User: How can an antibody cover a site where exposed hydrocarbon and aromatic side chains lie among charged and polar groups that are costly to strip of water? The target is the PTS fructose transporter subunit IIB from Enterococcus.

Target sequence: MTKIVAVTACIAGIAHTYMAKANLEKFAKKKGLDIKVETQGAMGIENKLSISDVSEADVVIFAVDTNVSERGRFDGKPILTVGTSEVVKDGEETIDEAIALINK

Starting antibody Fv: VH: QVQLQQSGPRLVRPSQTLSLTCAISGDSINREFSLHSWIRQSPSRGLEWLGRTLRHRGWTNKYAVSVESRITVNPDTSRNQFTLQLNSVTPEDTALYYCAREVIDLETLTQEEYWGQGTLVTVSS VL: QSALTQPASVSGSPGQSITISCTGTSSDLGEETYVHWYQQHPDKAPKVLLYENDMRASGVSSRFSGSKSGNTASLTISGLQAEDQADYHCQSLLEDFIAVFGGGTKLTVL

Computed backbone of the complex, before any changes:
Amino acid sequence: MTKIVAVTACIAGIAHTYMAKANLEKFAKKKGLDIKVETQGAMGIENKLSISDVSEADVVIFAVDTNVSERGRFDGKPILTVGTSEVVKDGEETIDEAIALINK
Amino acid sequence: QVQLQQSGPRLVRPSQTLSLTCAISGDSINREFSLHSWIRQSPSRGLEWLGRTLRHRGWTNKYAVSVESRITVNPDTSRNQFTLQLNSVTPEDTALYYCAREVIDLETLTQEEYWGQGTLVTVSS
Amino acid sequence: QSALTQPASVSGSPGQSITISCTGTSSDLGEETYVHWYQQHPDKAPKVLLYENDMRASGVSSRFSGSKSGNTASLTISGLQAEDQADYHCQSLLEDFIAVFGGGTKLTVL
């Protein structure tokens, strides 16, 4: 089963961080994919991805409007970087782009 | 229908504590991803955001730097309301005080915002 | 002093378009901030028009649009109508969910 890990991060708002997470989870579930989403916002890091979570992932999504804290955890993984607004507007395309990145 | 109803004194003496209450009807204050804020307005300063409390698992507060040493915003889940306490007031705290609530719905990816009617508070001897 | 600068007043005739600007420092209105716009009629509470730079609130006419570039946000009202006469406030949402308001703009429809 394809495994995706994601980080959503914005500084200014609750909505973008958590809406992006919700939409990624929705469309991953719709496509039968395994996803785990860490949030980094004004509340700090929530649902933090472990070393094994990242190691087992086939692709990483950064749905971010700011820098990702502890970015070194993701070194060597294929990474799709998009803005949080793009994910909120079209979560399905974001998931499809991530899947396409696996096969390159 | 969600409505916000404010209550509290209209006259407060200098050095006292200003206390205002905002009662919520039509929805629970304990709803996940809801924000409850206080904003004031005066002719000289315009609209001024004072602070908010956020419901996300627990409650977290943030306050404007200009008042952070004197302000507390508290949810009261048993009465479905939230309060403003502003300590050590001066005439510069004279303003029209508003409460506001924002709700973020993660299923519909929408935001809704509600405001109270306003309470004019005069700080004077 | 308001953290965000707006013109004190603007005016326009029915049917015209007008733009209200909102400017701040990079920390108050830069890349990592979101801007809300509010309309306030006399003796009423503010009402949100736009969320997060350009997203219209429910029930808000498409005549209202917003943009943000650099350290400046703009509210544009097209097809100006008499009922648009009101005060308009920008609010920037900053880091840590702190918000700041502009000084407000009085729109007069002539």

Advisor: It has to accommodate both kinds of surface. Initially, the heavy chain covers target Ile14, Tyr18, Met19 and Met43 and pairs with Glu46, while the light chain meets target Ile11, Ala12, His16 and Asp65. All structures and binding effects here are computed, not measured. Numbering is sequential along each chain, with no antibody numbering scheme. Each round modifies the incumbent, the best design so far.

User: What does heavy-chain L54F, in CDR-H2, do?

Advisor: The variant is predicted to bind more tightly and becomes the incumbent. Leucine rests against target Ile14, whereas phenylalanine reaches Met43 too, so the larger ring plausibly bridges these hydrophobic side chains. Elsewhere, heavy-chain Gln111 gains contact with target Met19.

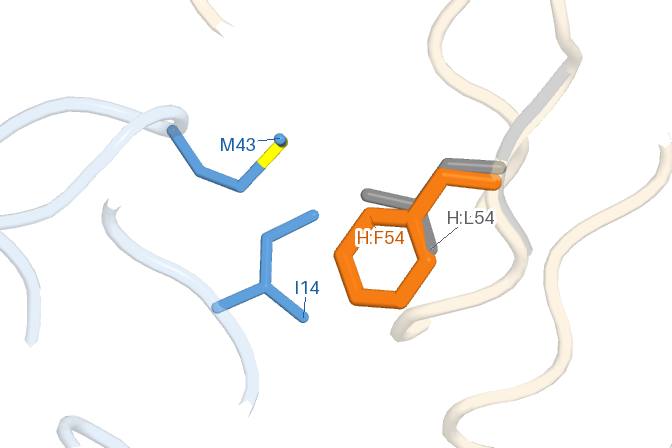
Heavy-chain L54F beside target Ile14 and Met43, with the old side chain gray, the new one orange and target residues blue. Dashes in these pictures mark polar contacts in a single prediction; the text goes by what most predictions agree on, which may be fewer bonds.

User: What about heavy-chain T60I in the same loop?

Advisor: Predicted binding is about the same, so threonine stays. Either residue touches target Met43, and the extra hydrocarbon brings no new partner. Heavy-chain Arg57 also sits less snugly against target Glu46.

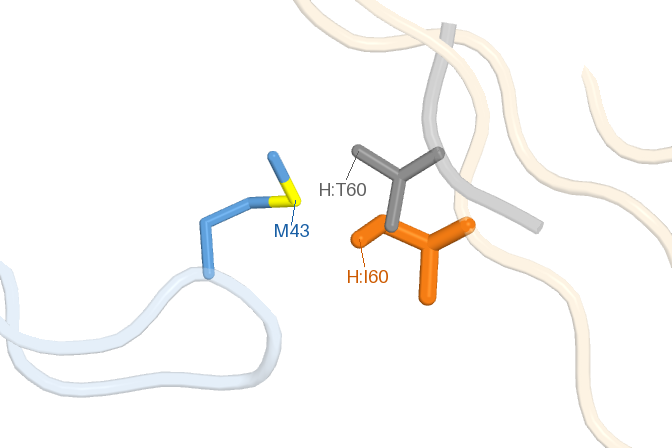
Heavy-chain T60I beside target Met43.

User: And heavy-chain R57W?

Advisor: Predicted binding hardly changes, and the incumbent stands. Arginine forms a salt bridge with target Glu46, while tryptophan finds no lasting contact. The bridge may contribute little overall, as often happens when water competes for the charges.

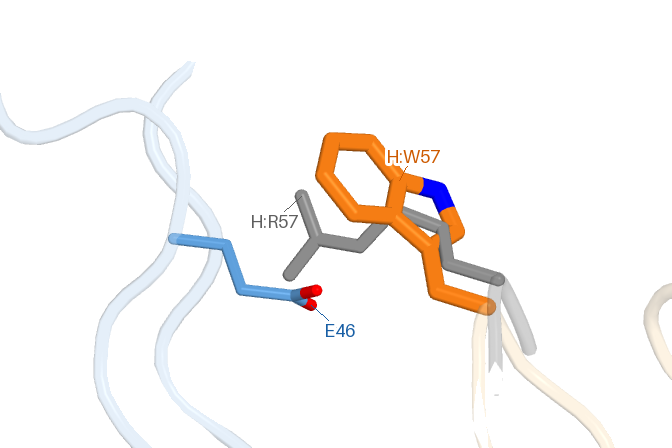
Heavy-chain R57W with target Glu46.

User: How do heavy-chain L106T and L109V, in CDR-H3, fare?

Advisor: The pair is predicted to bind more weakly and is dropped. Thr106 still meets target Tyr18 and Met19, but Val109 keeps only Met19, losing target Asn23 and Val88. Shorter side chains probably cover this helical surface less well, though their effects cannot be separated.

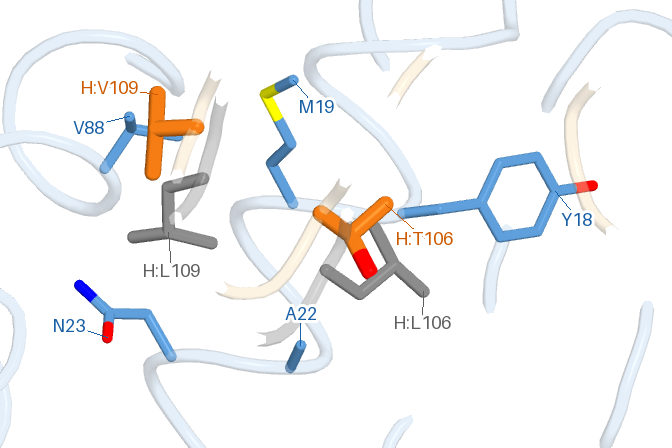
Heavy-chain L106T and L109V with target Tyr18, Met19, Asn23 and Val88.

User: What follows from heavy-chain L35T, in CDR-H1, with H56A, in CDR-H2?

Advisor: This design is predicted to bind more weakly, so neither is kept. His56 lies against target Tyr18 and hydrogen-bonds to Glu46; alanine trades both for contact with Met43. Position 35 only grazes target Ile14 either way, making the lost histidine the likelier, though unproven, cause.

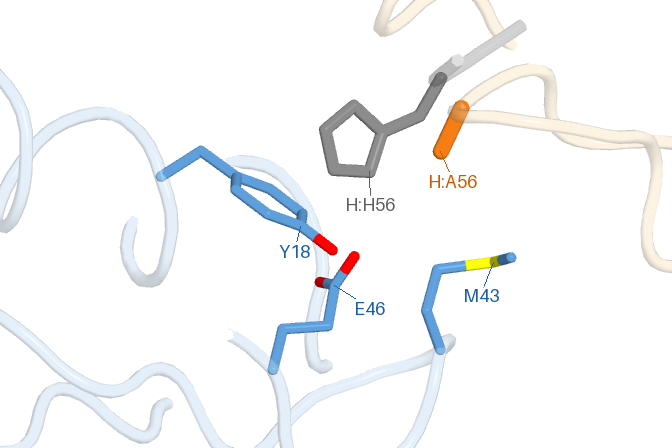
Heavy-chain H56A with target Tyr18, Met43 and Glu46.

User: Suppose CDR-H3 takes heavy-chain L109K and Q111D.

Advisor: It is then predicted to bind more weakly, and the incumbent remains. Lys109 keeps target Met19 and hydrogen-bonds to Asn23 and the Val88 backbone. However, Asp111 loses glutamine's contact with Met19, as does heavy-chain Ile104. New hydrogen bonds, including some from the light chain, apparently fail to repay the lost packing or the cost of desolvating charges.

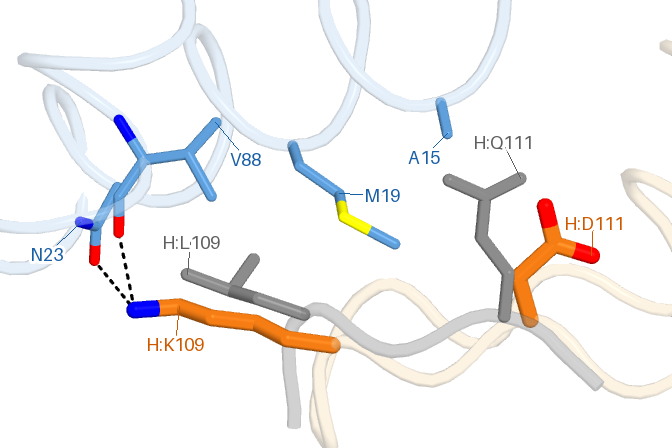
Heavy-chain L109K and Q111D with target Met19, Asn23 and Val88.

User: What about heavy-chain L109W with light-chain L94W, in CDR-L3?

Advisor: This combination is predicted to bind far more weakly and is discarded. Trp109 retains leucine's target partners, Met19, Asn23 and Val88, while Trp94 loses a faint contact with target Ala12. Heavy-chain Ile104 and Gln111 both leave Met19, suggesting that added bulk disturbs the surrounding fit.

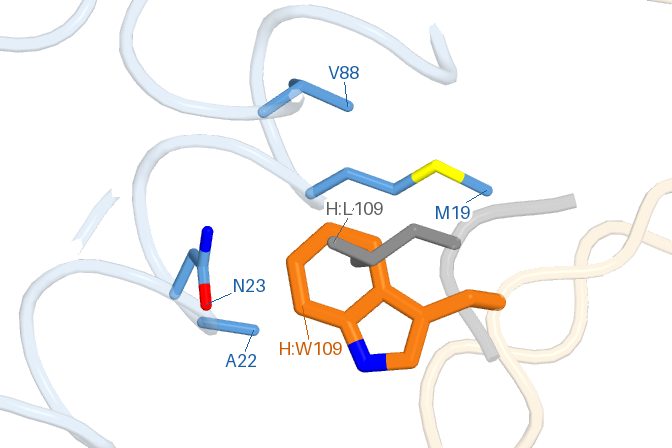
Heavy-chain L109W with target Met19, Asn23 and Val88.

User: And heavy-chain L109H with light-chain E32A, in CDR-L1?

Advisor: The result is predicted to bind more weakly and is set aside. His109 reaches target Asn23 and Val88, but both it and heavy-chain Gln111 lose Met19. Ala32 gives up glutamate's hydrogen bond to target Thr66. Either loss could matter.

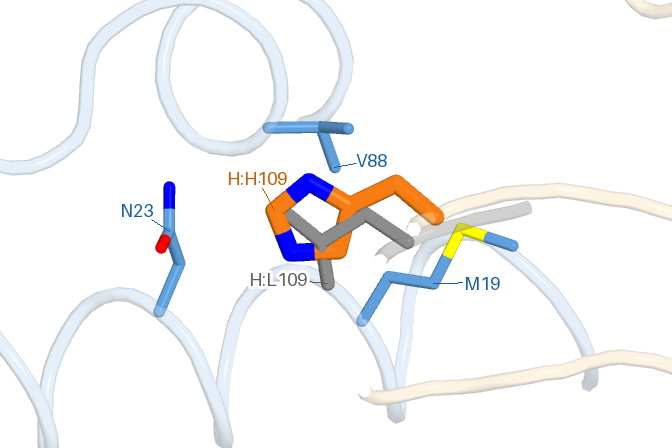
Heavy-chain L109H with target Met19, Asn23 and Val88.

User: How does heavy-chain L109R do alongside light-chain L94F?

Advisor: It is predicted to bind more weakly, so both leucines stay. Arg109 hydrogen-bonds to target Asn23 and the Val88 backbone, but abandons Met19 and approaches target Lys26, which probably repels it. Phe94 only brushes target Ile11 and Ala12, and light-chain Phe97 loses target Ala42.

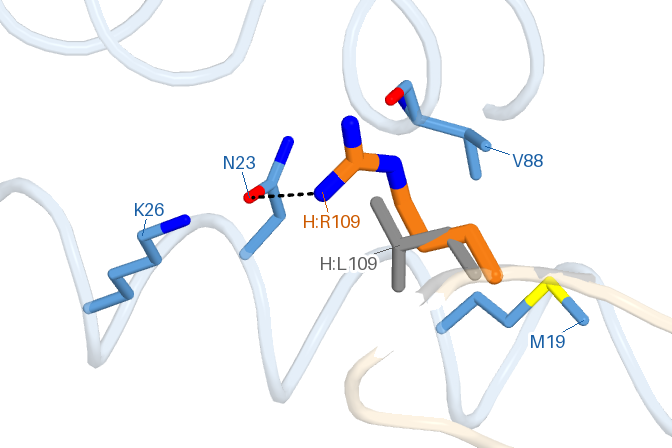
Heavy-chain L109R with target Met19, Asn23, Lys26 and Val88.

User: What comes of heavy-chain F33Y and light-chain E31I, in CDR-H1 and CDR-L1?

Advisor: Predicted binding is essentially level, and neither carries forward. Both aromatic rings lie against target Tyr18, with no new hydrogen bond from the hydroxyl. Light-chain position 31 stays at the fringe of target Ile11, whether charged or hydrophobic.

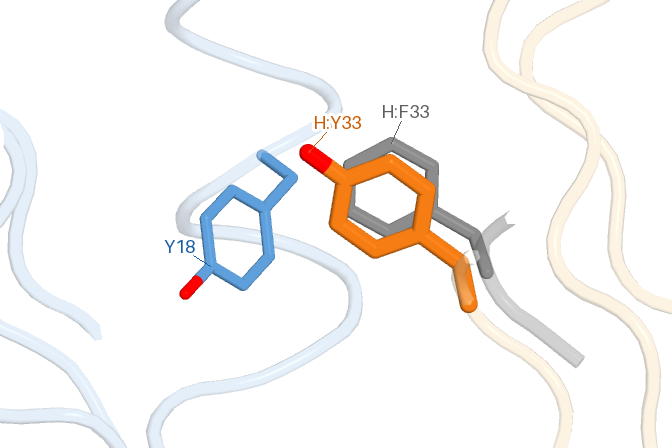
Heavy-chain F33Y beside target Tyr18.

User: What about heavy-chain F54L with light-chain L93I?

Advisor: This round's design is predicted to bind more weakly, so the incumbent holds. Leu54 now touches target Met43 without Ile14, and heavy-chain Gln111 loses target Met19. Light-chain position 93 remains marginal at target Ala12. Despite the accompanying substitution, this agrees with the first round: phenylalanine seems to span a gap that leucine cannot.

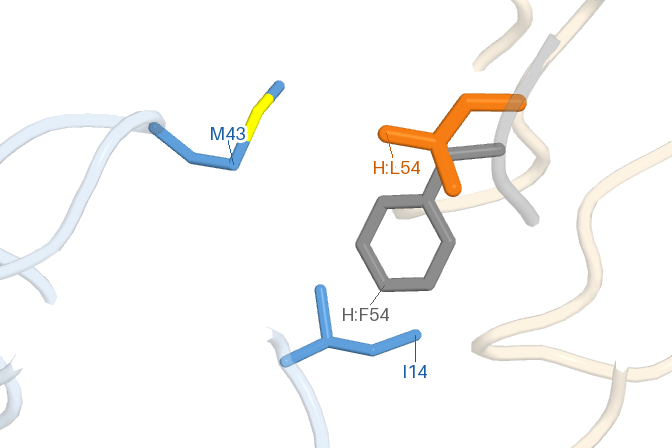
Heavy-chain F54L with target Ile14 and Met43.

User: And heavy-chain H56R with L109I?

Advisor: That pairing is predicted to bind more weakly and is not retained. Arg56 forms a salt bridge with target Glu46 but exchanges Tyr18 for Met43. Ile109 keeps target Met19 and Asn23 while exchanging Val88 for Ala22. Shape may matter at both positions, beyond charge or hydrophobicity alone.

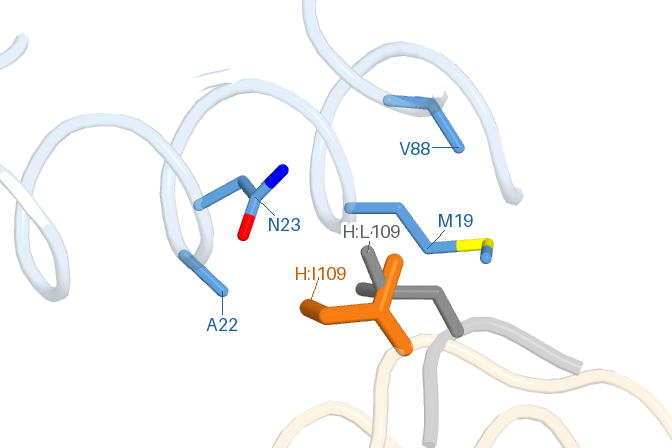
Heavy-chain L109I with target Met19, Ala22, Asn23 and Val88.

User: What does light-chain E32R do by itself?

Advisor: It leaves predicted binding about where it is, so glutamate stays. Arginine preserves the hydrogen bond to target Thr66 and adds contact with Ile11, while contacts with target Met19 and Ala42 lapse elsewhere. The sign of the charge here seems unimportant.

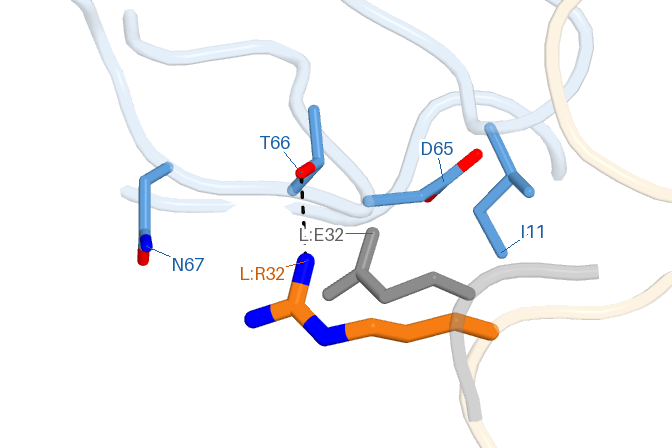
Light-chain E32R with target Ile11, Asp65 and Thr66.

User: How about heavy-chain L106G and L109M?

Advisor: With these, the antibody is predicted to bind more weakly, and both are dropped. Met109 preserves leucine's partners, but Gly106 loses target Tyr18 and Met19, and heavy-chain Gln111 also loses Met19. Glycine removes a hydrophobic side chain and may loosen the loop, although this round does not isolate it.

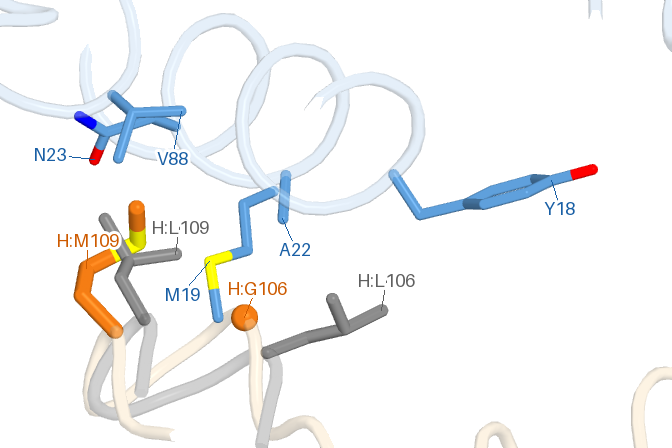
Heavy-chain L106G and L109M with target Tyr18, Met19, Asn23 and Val88.

User: What happens with light-chain E32Y and F97D?

Advisor: The design is predicted to bind more tightly, and both enter the incumbent. Tyr32 replaces the hydrogen bond to target Thr66 with packing against Asp65. In CDR-L3, Asp97 meets target Ala12, where phenylalanine meets Ile14 and Ala42. Removing a negative charge near Asp65 might help, yet E32R does that without benefit, so the contacts do not clearly explain the gain.

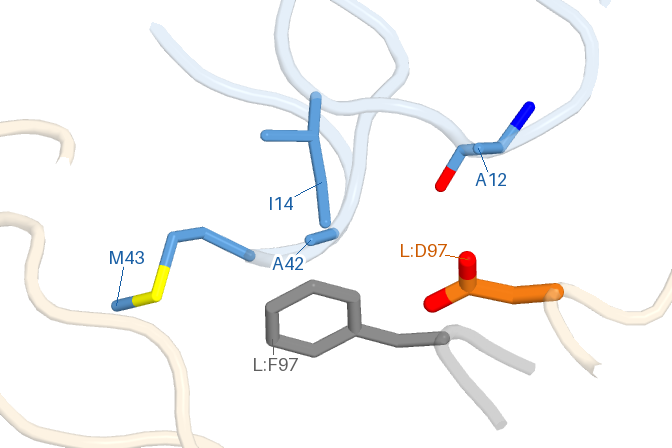
Light-chain F97D with target Ala12, Ile14 and Ala42.

User: What about heavy-chain R52D and F54S, in CDR-H2?

Advisor: This variant is predicted to bind far more weakly and is rejected. In the incumbent, Phe54 lies against target Ile14 and Tyr18, and Arg52 skims Ile14 and Ala42. Neither replacement holds a target contact, and heavy-chain Thr60 loses target Met43. Uncovering this hydrophobic patch probably outweighs contacts gained elsewhere, though the charge reversal may also contribute.

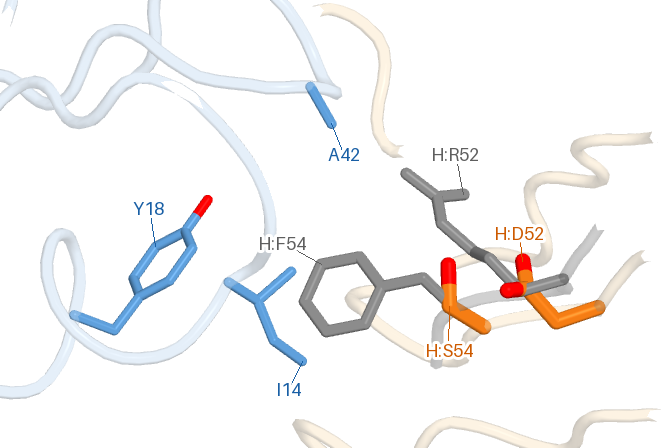
Heavy-chain R52D and F54S with target Ile14, Tyr18 and Ala42.

User: And light-chain Y34K, in CDR-L1, with L93T, in CDR-L3?

Advisor: The pair is predicted to bind more tightly and is kept. Tyr34 touches target Ile11 and hydrogen-bonds to Asp65; lysine instead lies along target His16 and forms a salt bridge with Asp65. Thr93 settles against target Ala12, whereas leucine only grazes Ile11. Charge pairing and a closer fit are both plausible contributors.

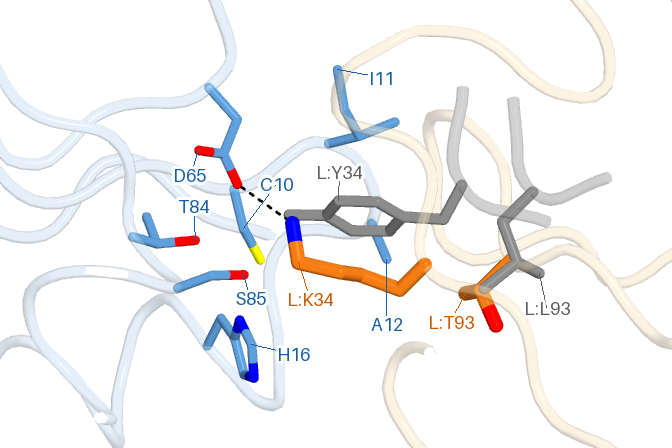
Light-chain Y34K and L93T with target Ile11, Ala12, His16 and Asp65.

User: Which design is best overall?

Advisor: The one carrying heavy-chain L54F and light-chain E32Y, Y34K, L93T and F97D. It is predicted to bind far more tightly than the start, with a confidently modelled interface.

Its sequence: VH: QVQLQQSGPRLVRPSQTLSLTCAISGDSINREFSLHSWIRQSPSRGLEWLGRTFRHRGWTNKYAVSVESRITVNPDTSRNQFTLQLNSVTPEDTALYYCAREVIDLETLTQEEYWGQGTLVTVSS VL: QSALTQPASVSGSPGQSITISCTGTSSDLGEYTKVHWYQQHPDKAPKVLLYENDMRASGVSSRFSGSKSGNTASLTISGLQAEDQADYHCQSTLEDDIAVFGGGTKLTVL

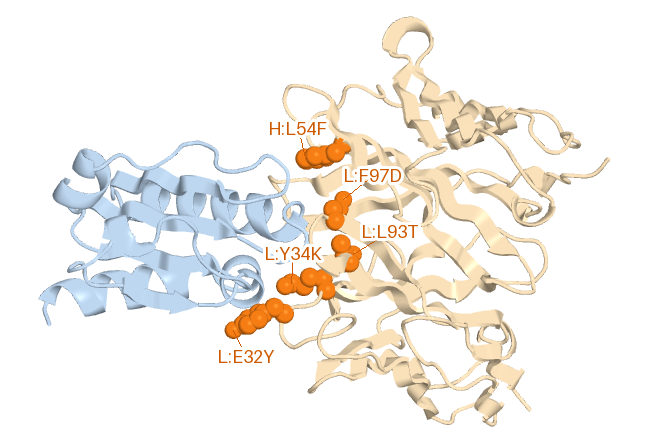
The whole final complex, with the target pale blue, the binder pale orange and side chains that differ from the start as orange spheres.

User: What does this target want from a binder?

Advisor: The predictions favor hydrophobic coverage from the heavy chain. Phe54, over target Ile14, Tyr18 and Met43, has the clearest support. Paired substitutions also favor heavy-chain His56 between target Tyr18 and Glu46, Leu106 over target Tyr18 and Met19, and Leu109 across target Met19, Asn23 and Val88, although Leu109 is never changed alone.

On the light chain, they favor more polar side chains: Lys34 and Tyr32 at target Asp65, and Thr93 and Asp97 at target Ala12, where Asp97 makes a backbone-to-backbone hydrogen bond. These gains belong to pairs of substitutions. Heavy-chain positions 33, 57 and 60 tolerate the replacements tried without improving.

The predictions argue against shrinking heavy-chain residues 54, 56 or 106, putting charge or extra bulk at 109, and trading coverage of target Met19 for hydrogen bonds.